# Minibinder mutations against a T9SS type A sorting domain-containing protein

The binder covered a sheet face and a proline-rich loop on its target, a T9SS type A sorting domain-containing protein from the Bacteroidota/Chlorobiota group. All structures and binding effects here were computed, and would need experiments to confirm them.

Target sequence: MSSHNNHPKLVWQKNPEQDVDYYRIYRKKGTGNYTLLTTVSVSLPTEYVDNEETVCNPPPGAHCENEVVAKYYITAVDLTSKVSLPSNEVEAILQGTPPSKPTADNPFNGAVYAYSLSQNYPNPFNPTTTISYSIKSPGLVSLKVYDILGTEVASLVNENQEAGNYSVEFNAYNLTSGIYFYTLTSGNFVETKKLILLK

Starting binder, 89 residues: RPAHYFPLRLGEREVEWYEVYVEDGELRFRRYGEPEEIDEDDFLALFIQDYLNRGETVREAVRDFRAMLDYVRENPGEVRFDERWEPDR

Backbone model:
């Protein structure tokens, strides 16, 4: 078991004596049950990155908060649709959700969006830049800009928004050149990025 | 070499460990397990994100960031884990 960009990565070896068509990848988290995660064609490299999870990899002597053990195995499906015995289980220690009340998602509106905050463009900028972001669930959205002392210098978004993709323009004509930080907050989602004003 | 280790909460299920250490009289910053250093301002952005994910303020993050840097600079030979990272709840 390895990782890629802080996500678990599975790597396995082909069995040269099998007429393999594809592989099935199964995962369970904690005390839950194994579920089919995906399939991988034999024509592809024998690897898979689980982008839904983030690994826990602290320095020696430290612990992640709310660790969750994930276990994976694979099966091979041959050209006659016969399924092999499961591989040996491998495990990864994941970063879990802090103990808190679960937040229910709103019903889907026919499109699937994720929370994201993009790096502003242009960056560096003078004196305007565009900040793009995505909202997964309807709710209050806050996008604020701070200086290096932590003082709020702009509030670009502070309103309820539906799920979707958004762009806002930030005009810094009244600000001095330097480093600033912008933060998107919506529900439990928080992300901060750096922007560089060069007048 | 000795380092101070900080767990930064970058998302709901995303805690990343960072090293802060002194090399050639200069503070250095690196994500644990990766070879490439990051600059101080990029590390501050992560530190702010951690504070906000914990319900703290940007102003508190900036204040505490300065104090953290001073502590590491004054204690370069120490191997420490940030006190606010506790396994117990």
């Amino acid at each position: 078991m390895s990782s890629h960009n802080n996500h678990p990565k599975l790597v396995w070896q082909k069995n040269p004596e099998q007429d393999v068509d594809y592989y099935r990848i199964y995962r369970k988290k904690g005390t839950g049950n194994y579920t089919l995660l995906t399939t991988v064609s034999v024509s592809l490299p024998t690897e898979y990155v689980d982008n839904e999870e983030t690994v826990c990899n602290p320095p020696p002597g430290a612990h992640c908060e709310n660790e969750v053990v994930a276990k994976y195995y694979i099966t091979a499906v041959d050209l006659t649709s016969k399924v092999s015995l499961p591989s040996n289980e491998v495990e990864a220690i994941l970063q879990g959700t802090p103990p808190s009340k679960p937040t229910a998602d709103n019903p889907f509106n026919g499109a699937v969006y994720a929370y994201s905050l993009s790096q502003n463009y242009p960056n560096p900028f003078n004196p305007t830049t565009t900040i793009s972001y995505s909202i997964k669930s309807p709710g209050l959205v806050s996008l604020k800009v701070y200086d290096i002392l932590g003082t709020e210098v702009a509030s670009l978004v502070n309103e309820n928004q539906e799920a979707g993709n958004y762009s806002v323009e930030f005009n810094a004509y009244n600000l001095t050149s330097g480093i600033y930080f912008y933060t998107l907050t919506s529900g439990n989602f928080v992300e901060t990025k750096k922007l560089i004003l060069l007048k | 070499r000795p380092a101070h280790y900080f767990p930064l909460r970058l998302g709901e299920r995303e805690v990343e460990w960072y090293e802060v250490y002194v090399e050639d009289g200069e503070l250095r910053f690196r994500r644990y397990g990766e070879p490439e250093e990051i600059d101080e301002d990029d590390f501050l952005a992560l530190f702010i994100q951690d504070y906000l994910n914990r319900g703290e303020t940007v102003r508190e993050a900036v204040r505490d960031f300065r104090a953290m840097l001073d502590y590491v600079r004054e204690n370069p030979g120490e191997v420490r884990f940030d006190e606010r990272w506790e396994p117990d709840r």

Binder helix 1 lay across target F181, T183 and V190 to K194, while helix 2 met target Y146, L149 and G150. The binder's strands and loops reached target P58 to E65 and Q95 to P98. Each mutant was made from, and compared with, the best design so far.

## R13Q, V15T and R89S

Per the model, R13Q, V15T and R89S left binding about level. Binder loop residue R13 had formed a salt bridge with target E53 and a hydrogen bond to the E52 backbone, but sat near the like charge of K29. Glutamine shed attraction and repulsion together, which may have balanced out. On binder strand 2, T15 kept valine's backbone hydrogen bond to target Q95 without its packing. Position 89 had no steady contact either way.

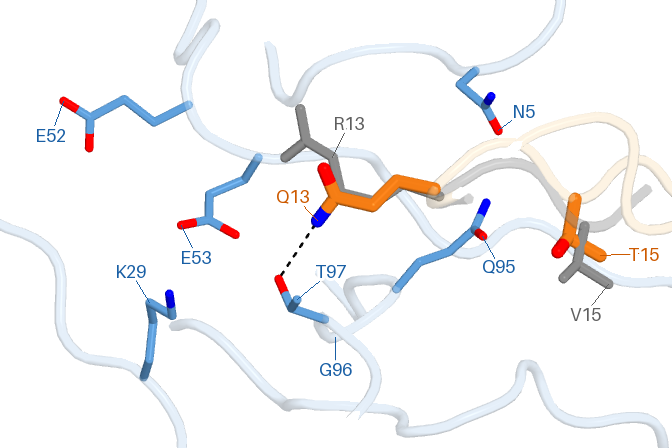
R13Q and V15T near target K29, E52, E53 and Q95, with old side chains gray, new ones orange and target residues blue. Only one of the repeated predictions is pictured each time, with dashes for its possible hydrogen bonds; a bond that most other predictions lack is treated as absent in the text.

## Q49L and V58A

With Q49L and V58A introduced, predicted binding weakened sharply, and the binder could not be placed reliably. Q49 on binder helix 1 had rested against target E191 and hydrogen-bonded to the T192 backbone, which a leucine side chain cannot do. V58 on helix 2 had nestled against target Y146 and G150, where alanine would fill less space. Either loss could have been responsible.

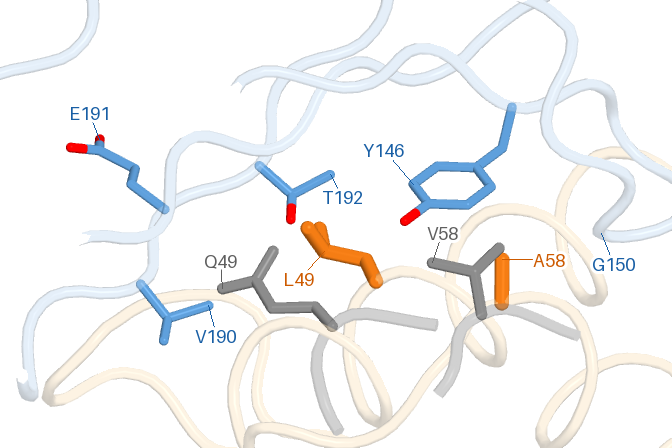
Q49L and V58A with target Y146, G150, E191 and T192.

## E12D and W17Y

Carrying E12D and W17Y, the binder was expected to track the best design so far closely. Binder loop residue E12 had leaned on target T97, and W17 on strand 2 had covered target P58, P59 and A62. Neither smaller replacement held a steady contact, and the binder shifted. These losses did not explain the level result.

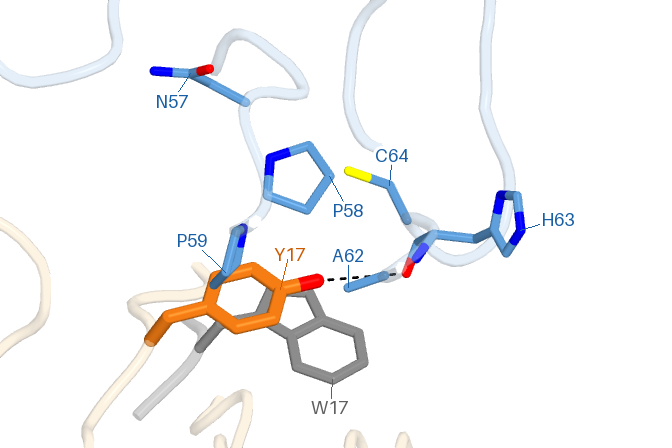
W17Y beside target P58, P59 and A62.

## Y5V and E12M

Against the best design so far, Y5V and E12M left predicted binding essentially unchanged. On binder strand 1, valine only grazed target P59, which the tyrosine ring had lain against. M12 traded target T97 for N188, and binder W17 picked up target C64, perhaps compensating.

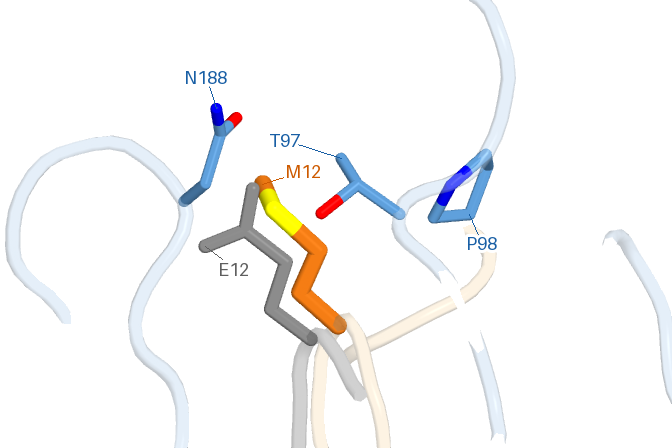
E12M with target T97, P98 and N188.

## E14M, E16K and V58M

Modelled binding fell steeply after E14M, E16K and V58M. On binder strand 2, E14 lost only a faint contact, while the charge reversal at 16 came with loss of the hydrogen bond to target N6. M58 still reached target Y146 and G150, but the binder moved, and its Y5, R9 and E12 lost their partners. The longer methionine may have fitted poorly, though its effect was not isolated.

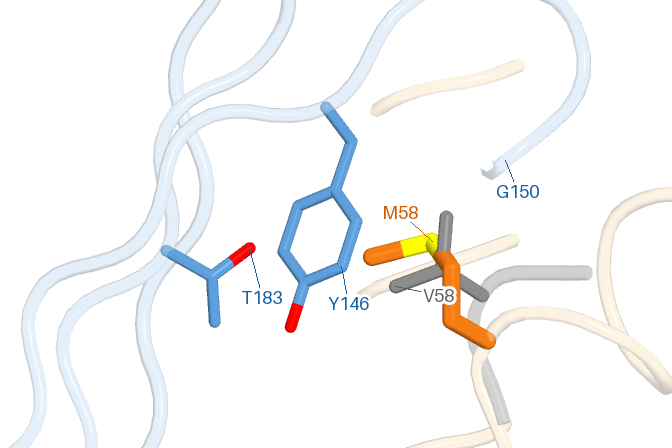
V58M with target Y146, G150 and T183.

## E16R, I48L and Q49L

Once E16R, I48L and Q49L were introduced, binding was predicted to be far weaker, with no dependable placement. I48 on binder helix 1 had sat against target F181 and T192. Leucine is similarly hydrophobic but branches differently, so it may have fitted less well. The side chains that hydrogen-bonded to target N6 and T192 were replaced too, leaving the cause open.

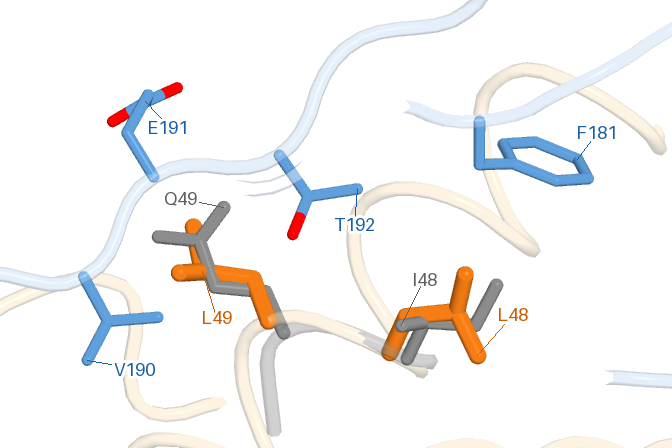
Q49L and I48L with target F181, V190, E191 and T192.

## E12Q, V15A and I48A

With E12Q, V15A and I48A included, the binder was computed to underperform badly and found no convincing position. Earlier mutants had tolerated losing binder E12's contact with target T97 and V15's packing against target Q95. That made the loss of I48's bulk over target F181 the likeliest cause, though not a proven one.

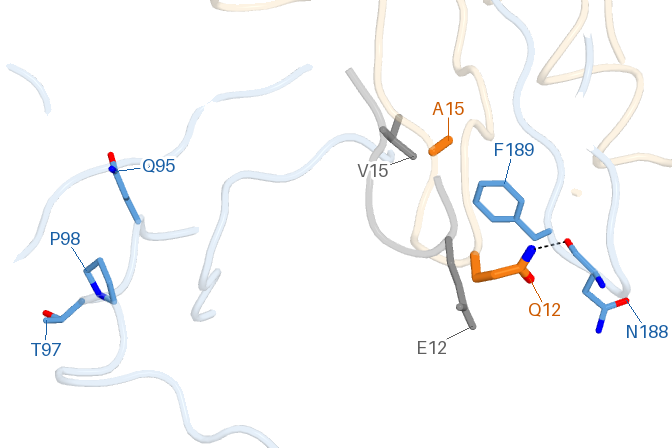
E12Q and V15A with target Q95, T97 and P98.

## R59N and F81W

R59N and F81W were predicted to make a poorer binder. Position 59 on binder helix 2 only skimmed target L149 and G150, before and after. Binder loop residue F81 had rested on target P59, P60 and A62, but tryptophan made no steady contact. Binder R9 also lost target E65, and Y32 lost target P58, suggesting that the larger ring disturbed its neighbours.

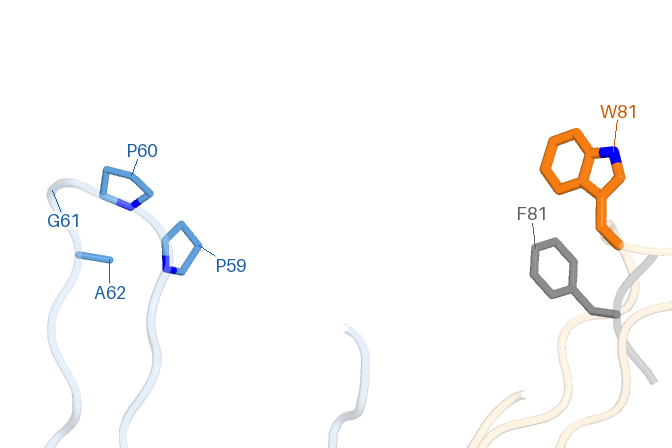
F81W beside target P59, P60, G61 and A62.

## Y5F, Y32L and V58G

Per the model, binding dropped far after Y5F, Y32L and V58G, and the complex became uncertain. Binder Y5 had touched target P59, and loop residue Y32 had touched both P58 and P59. Phenylalanine kept a ring for these prolines, whereas leucine did not. Glycine removed the side chain facing target Y146 and may also have destabilised binder helix 2.

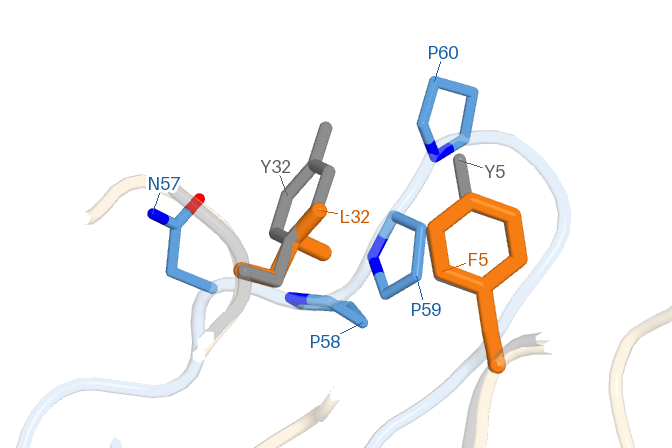
Y32L and Y5F near target P58, P59 and P60, with the mutant laid onto the earlier design's pose.

## L10F and Y32F

When L10F and Y32F were introduced, predicted binding stayed about the same. L10 on binder strand 1 had only brushed target V190, and F10 found no steady partner. F32 lost tyrosine's contact with target P58 and P59 as the binder shifted, and binder R9's salt bridge to target E65 went too. Those contacts seemed dispensable here.

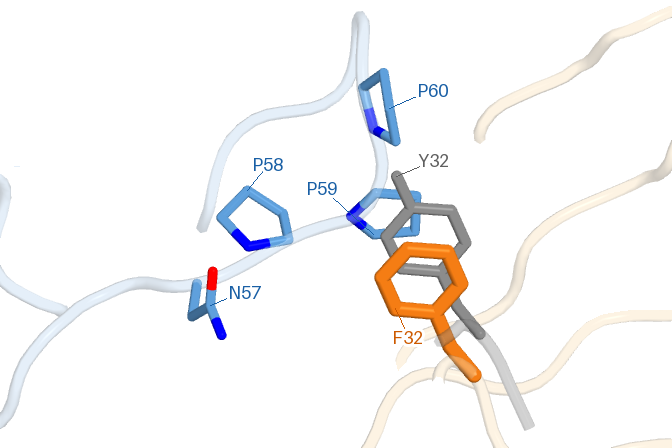
Y32F beside target P58, P59 and P60.

## R13L, A45L and N53R

With R13L, A45L and N53R, the binder was expected to keep pace with the best design so far. On binder helix 1, L45 extended alanine's contact with target F181 to T192, K193 and K194, while R53, like asparagine, only grazed N188 and V190. The binder shifted, leaving its L13 faintly touching target Y34 and breaking the salt bridge from its D39 to target K194. Gains and losses may have cancelled.

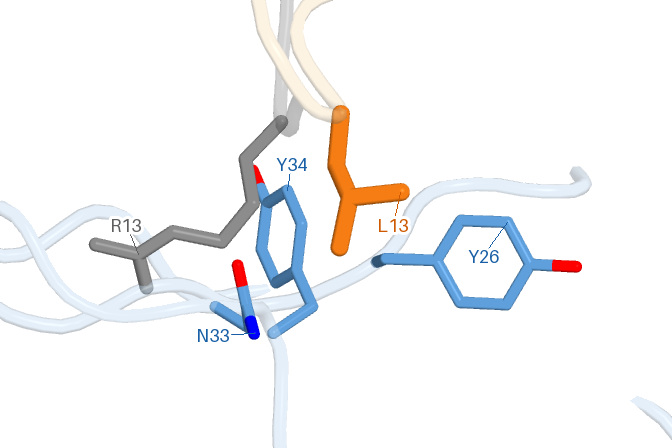
R13L near target Y26, N33 and Y34, with the old binder laid onto the new pose.

## R9E and Q49R

Against the best design so far, R9E and Q49R made little predicted difference. Reversing the charge at 9 on binder strand 1 removed its salt bridge with target E65, and the binder moved. R49 formed a salt bridge with target E191 and hydrogen-bonded to the backbone of V190 instead of T192. Unlike leucine, arginine could still donate a hydrogen bond to this strand, which may be why it was tolerated.

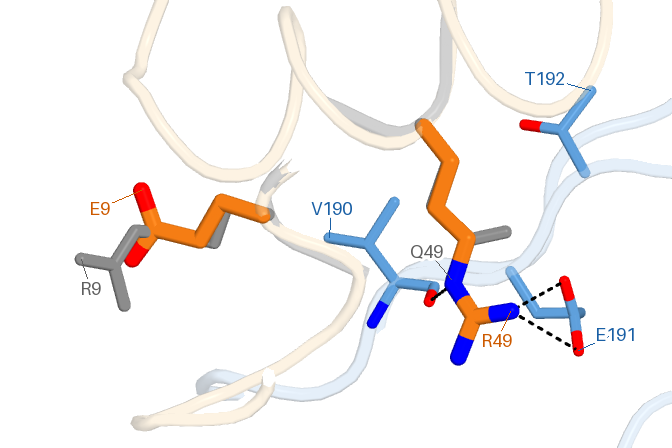
Q49R and R9E with target V190, E191 and T192, the old binder laid onto the new pose.

## R13Y, V15Y and L52N

Modelled binding moved downward after R13Y, V15Y and L52N. The binder shifted, and neither new tyrosine held a steady contact. On binder helix 1, N52 kept leucine's contact with target V190 but not T183, and binder Q49 lost its hydrogen bond to target T192. The bulky ring at 15 or the polar amide at 52 may have upset the fit.

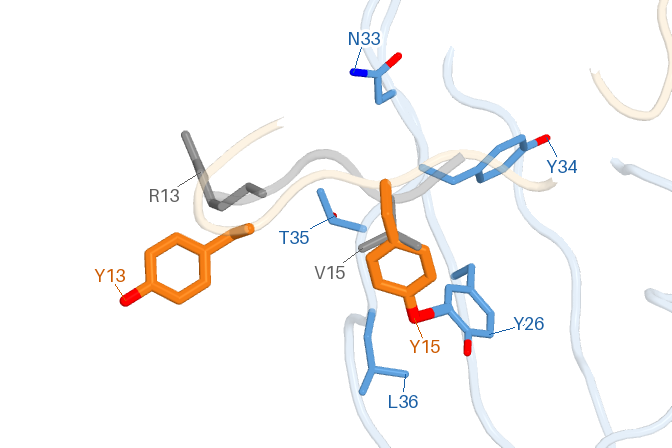
R13Y and V15Y near target Y26 and N33 to L36, with the old binder laid onto the new pose.

## E16Q and V58R

With E16Q and V58R introduced, binding was predicted to weaken greatly, and no trustworthy arrangement emerged. Glutamine could in principle have kept binder E16's hydrogen bond to target N6. Arginine put a long, charged chain where compact valine had met target Y146 and G150, making it the more plausible cause.

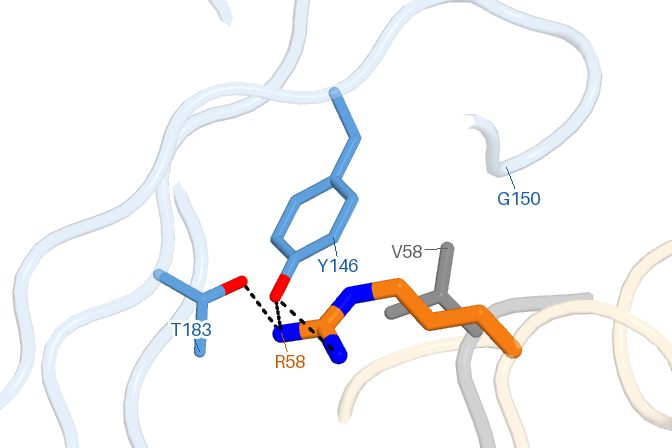
V58R with target Y146, G150 and T183.

## R13Y and N53R

Carrying R13Y and N53R, the binder was predicted to outbind the best design so far, and both mutations were carried forward. Binder Y13 left the mixed charges of target K29, E52 and E53 to lie against T97 and P98, while binder E12 lost target T97. Binder R53 hydrogen-bonded to the target N188 backbone and settled against V190. Each mutation had appeared before without these contacts or any gain, in shifted complexes, so their value probably depended on the accompanying mutations.

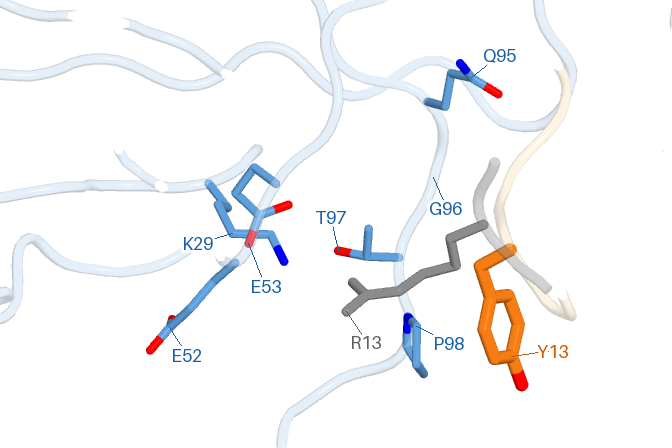
R13Y with target K29, E52, E53, T97 and P98.

## I48T and V58L

Against the new best design, I48T and V58L were predicted to make a much poorer binder, one that could not be positioned with confidence. Threonine offered target F181 and T192 a smaller, more polar side chain. Leucine stayed hydrophobic but may have been too long for the spot beside target Y146 and G150.

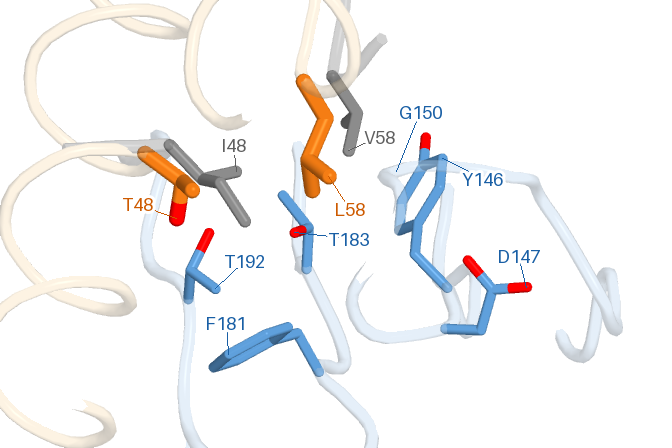
V58L and I48T with target Y146, G150, F181 and T192.

## D50H, L52T and F81P

Per the model, binding moved upward after D50H, L52T and F81P, and all three were kept. Position 50 on binder helix 1 had no steady contact before or after. T52 retained target V190 but lost T183, and binder Q49 gained contact with V190. P81 only brushed target P59 and P60. The contacts explained little of the gain, although proline may have stiffened the binder loop.

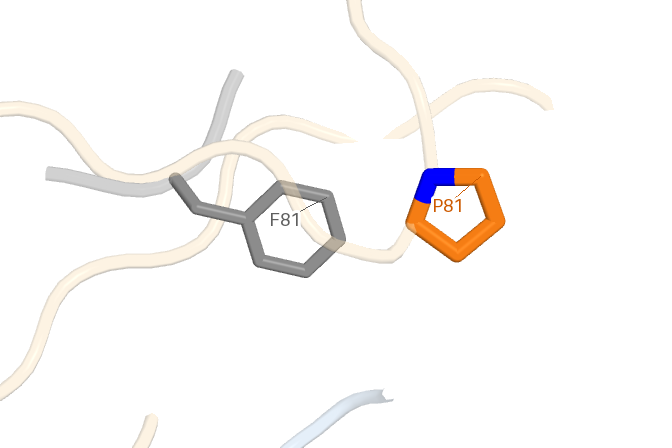
F81P, with the old binder laid onto the new pose and no target residue close enough to be drawn.

## The resulting design

The best design overall carried R13Y, D50H, L52T, N53R and F81P. It was predicted to bind far better than the start, with a confidently modelled interface.

Final binder: RPAHYFPLRLGEYEVEWYEVYVEDGELRFRRYGEPEEIDEDDFLALFIQHYTRRGETVREAVRDFRAMLDYVRENPGEVRPDERWEPDR

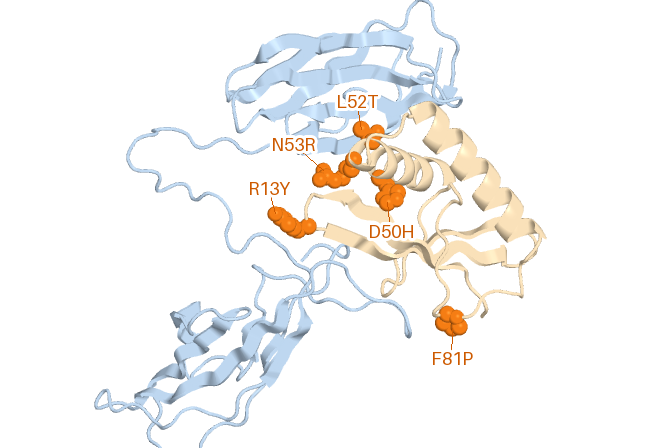
The whole final complex, with the target pale blue, the binder pale orange and the side chains that differ from the start as orange spheres.

## What the target wants from a binder

The predictions favored a closely fitted hydrophobic core, with binder I48 against target F181 and T192, flanked by L44 and A45, and binder V58 against target Y146 and G150. Every mutant that changed I48 or V58 fared far worse, even with similar side chains. The same held for binder E16, although its contact with target N6 was absent from the final interface. None of these positions was changed alone.

Along the target strand, the predictions favored a hydrogen-bond donor at binder 49, glutamine or arginine rather than leucine, with threonine at 52 and arginine at 53 around target V190 and N188. Binder D39 and D42 supplied acidic partners for target K194. At the edges, the best design used tyrosine at 13 against target T97 and P98, and kept Y5, W17 and Y32 on the target's proline-rich loop, where substitutions were often tolerated. The predictions argued for leaving binder 48 and 58 alone and, more tentatively, for avoiding tyrosine at 15, asparagine at 52 and tryptophan at 81.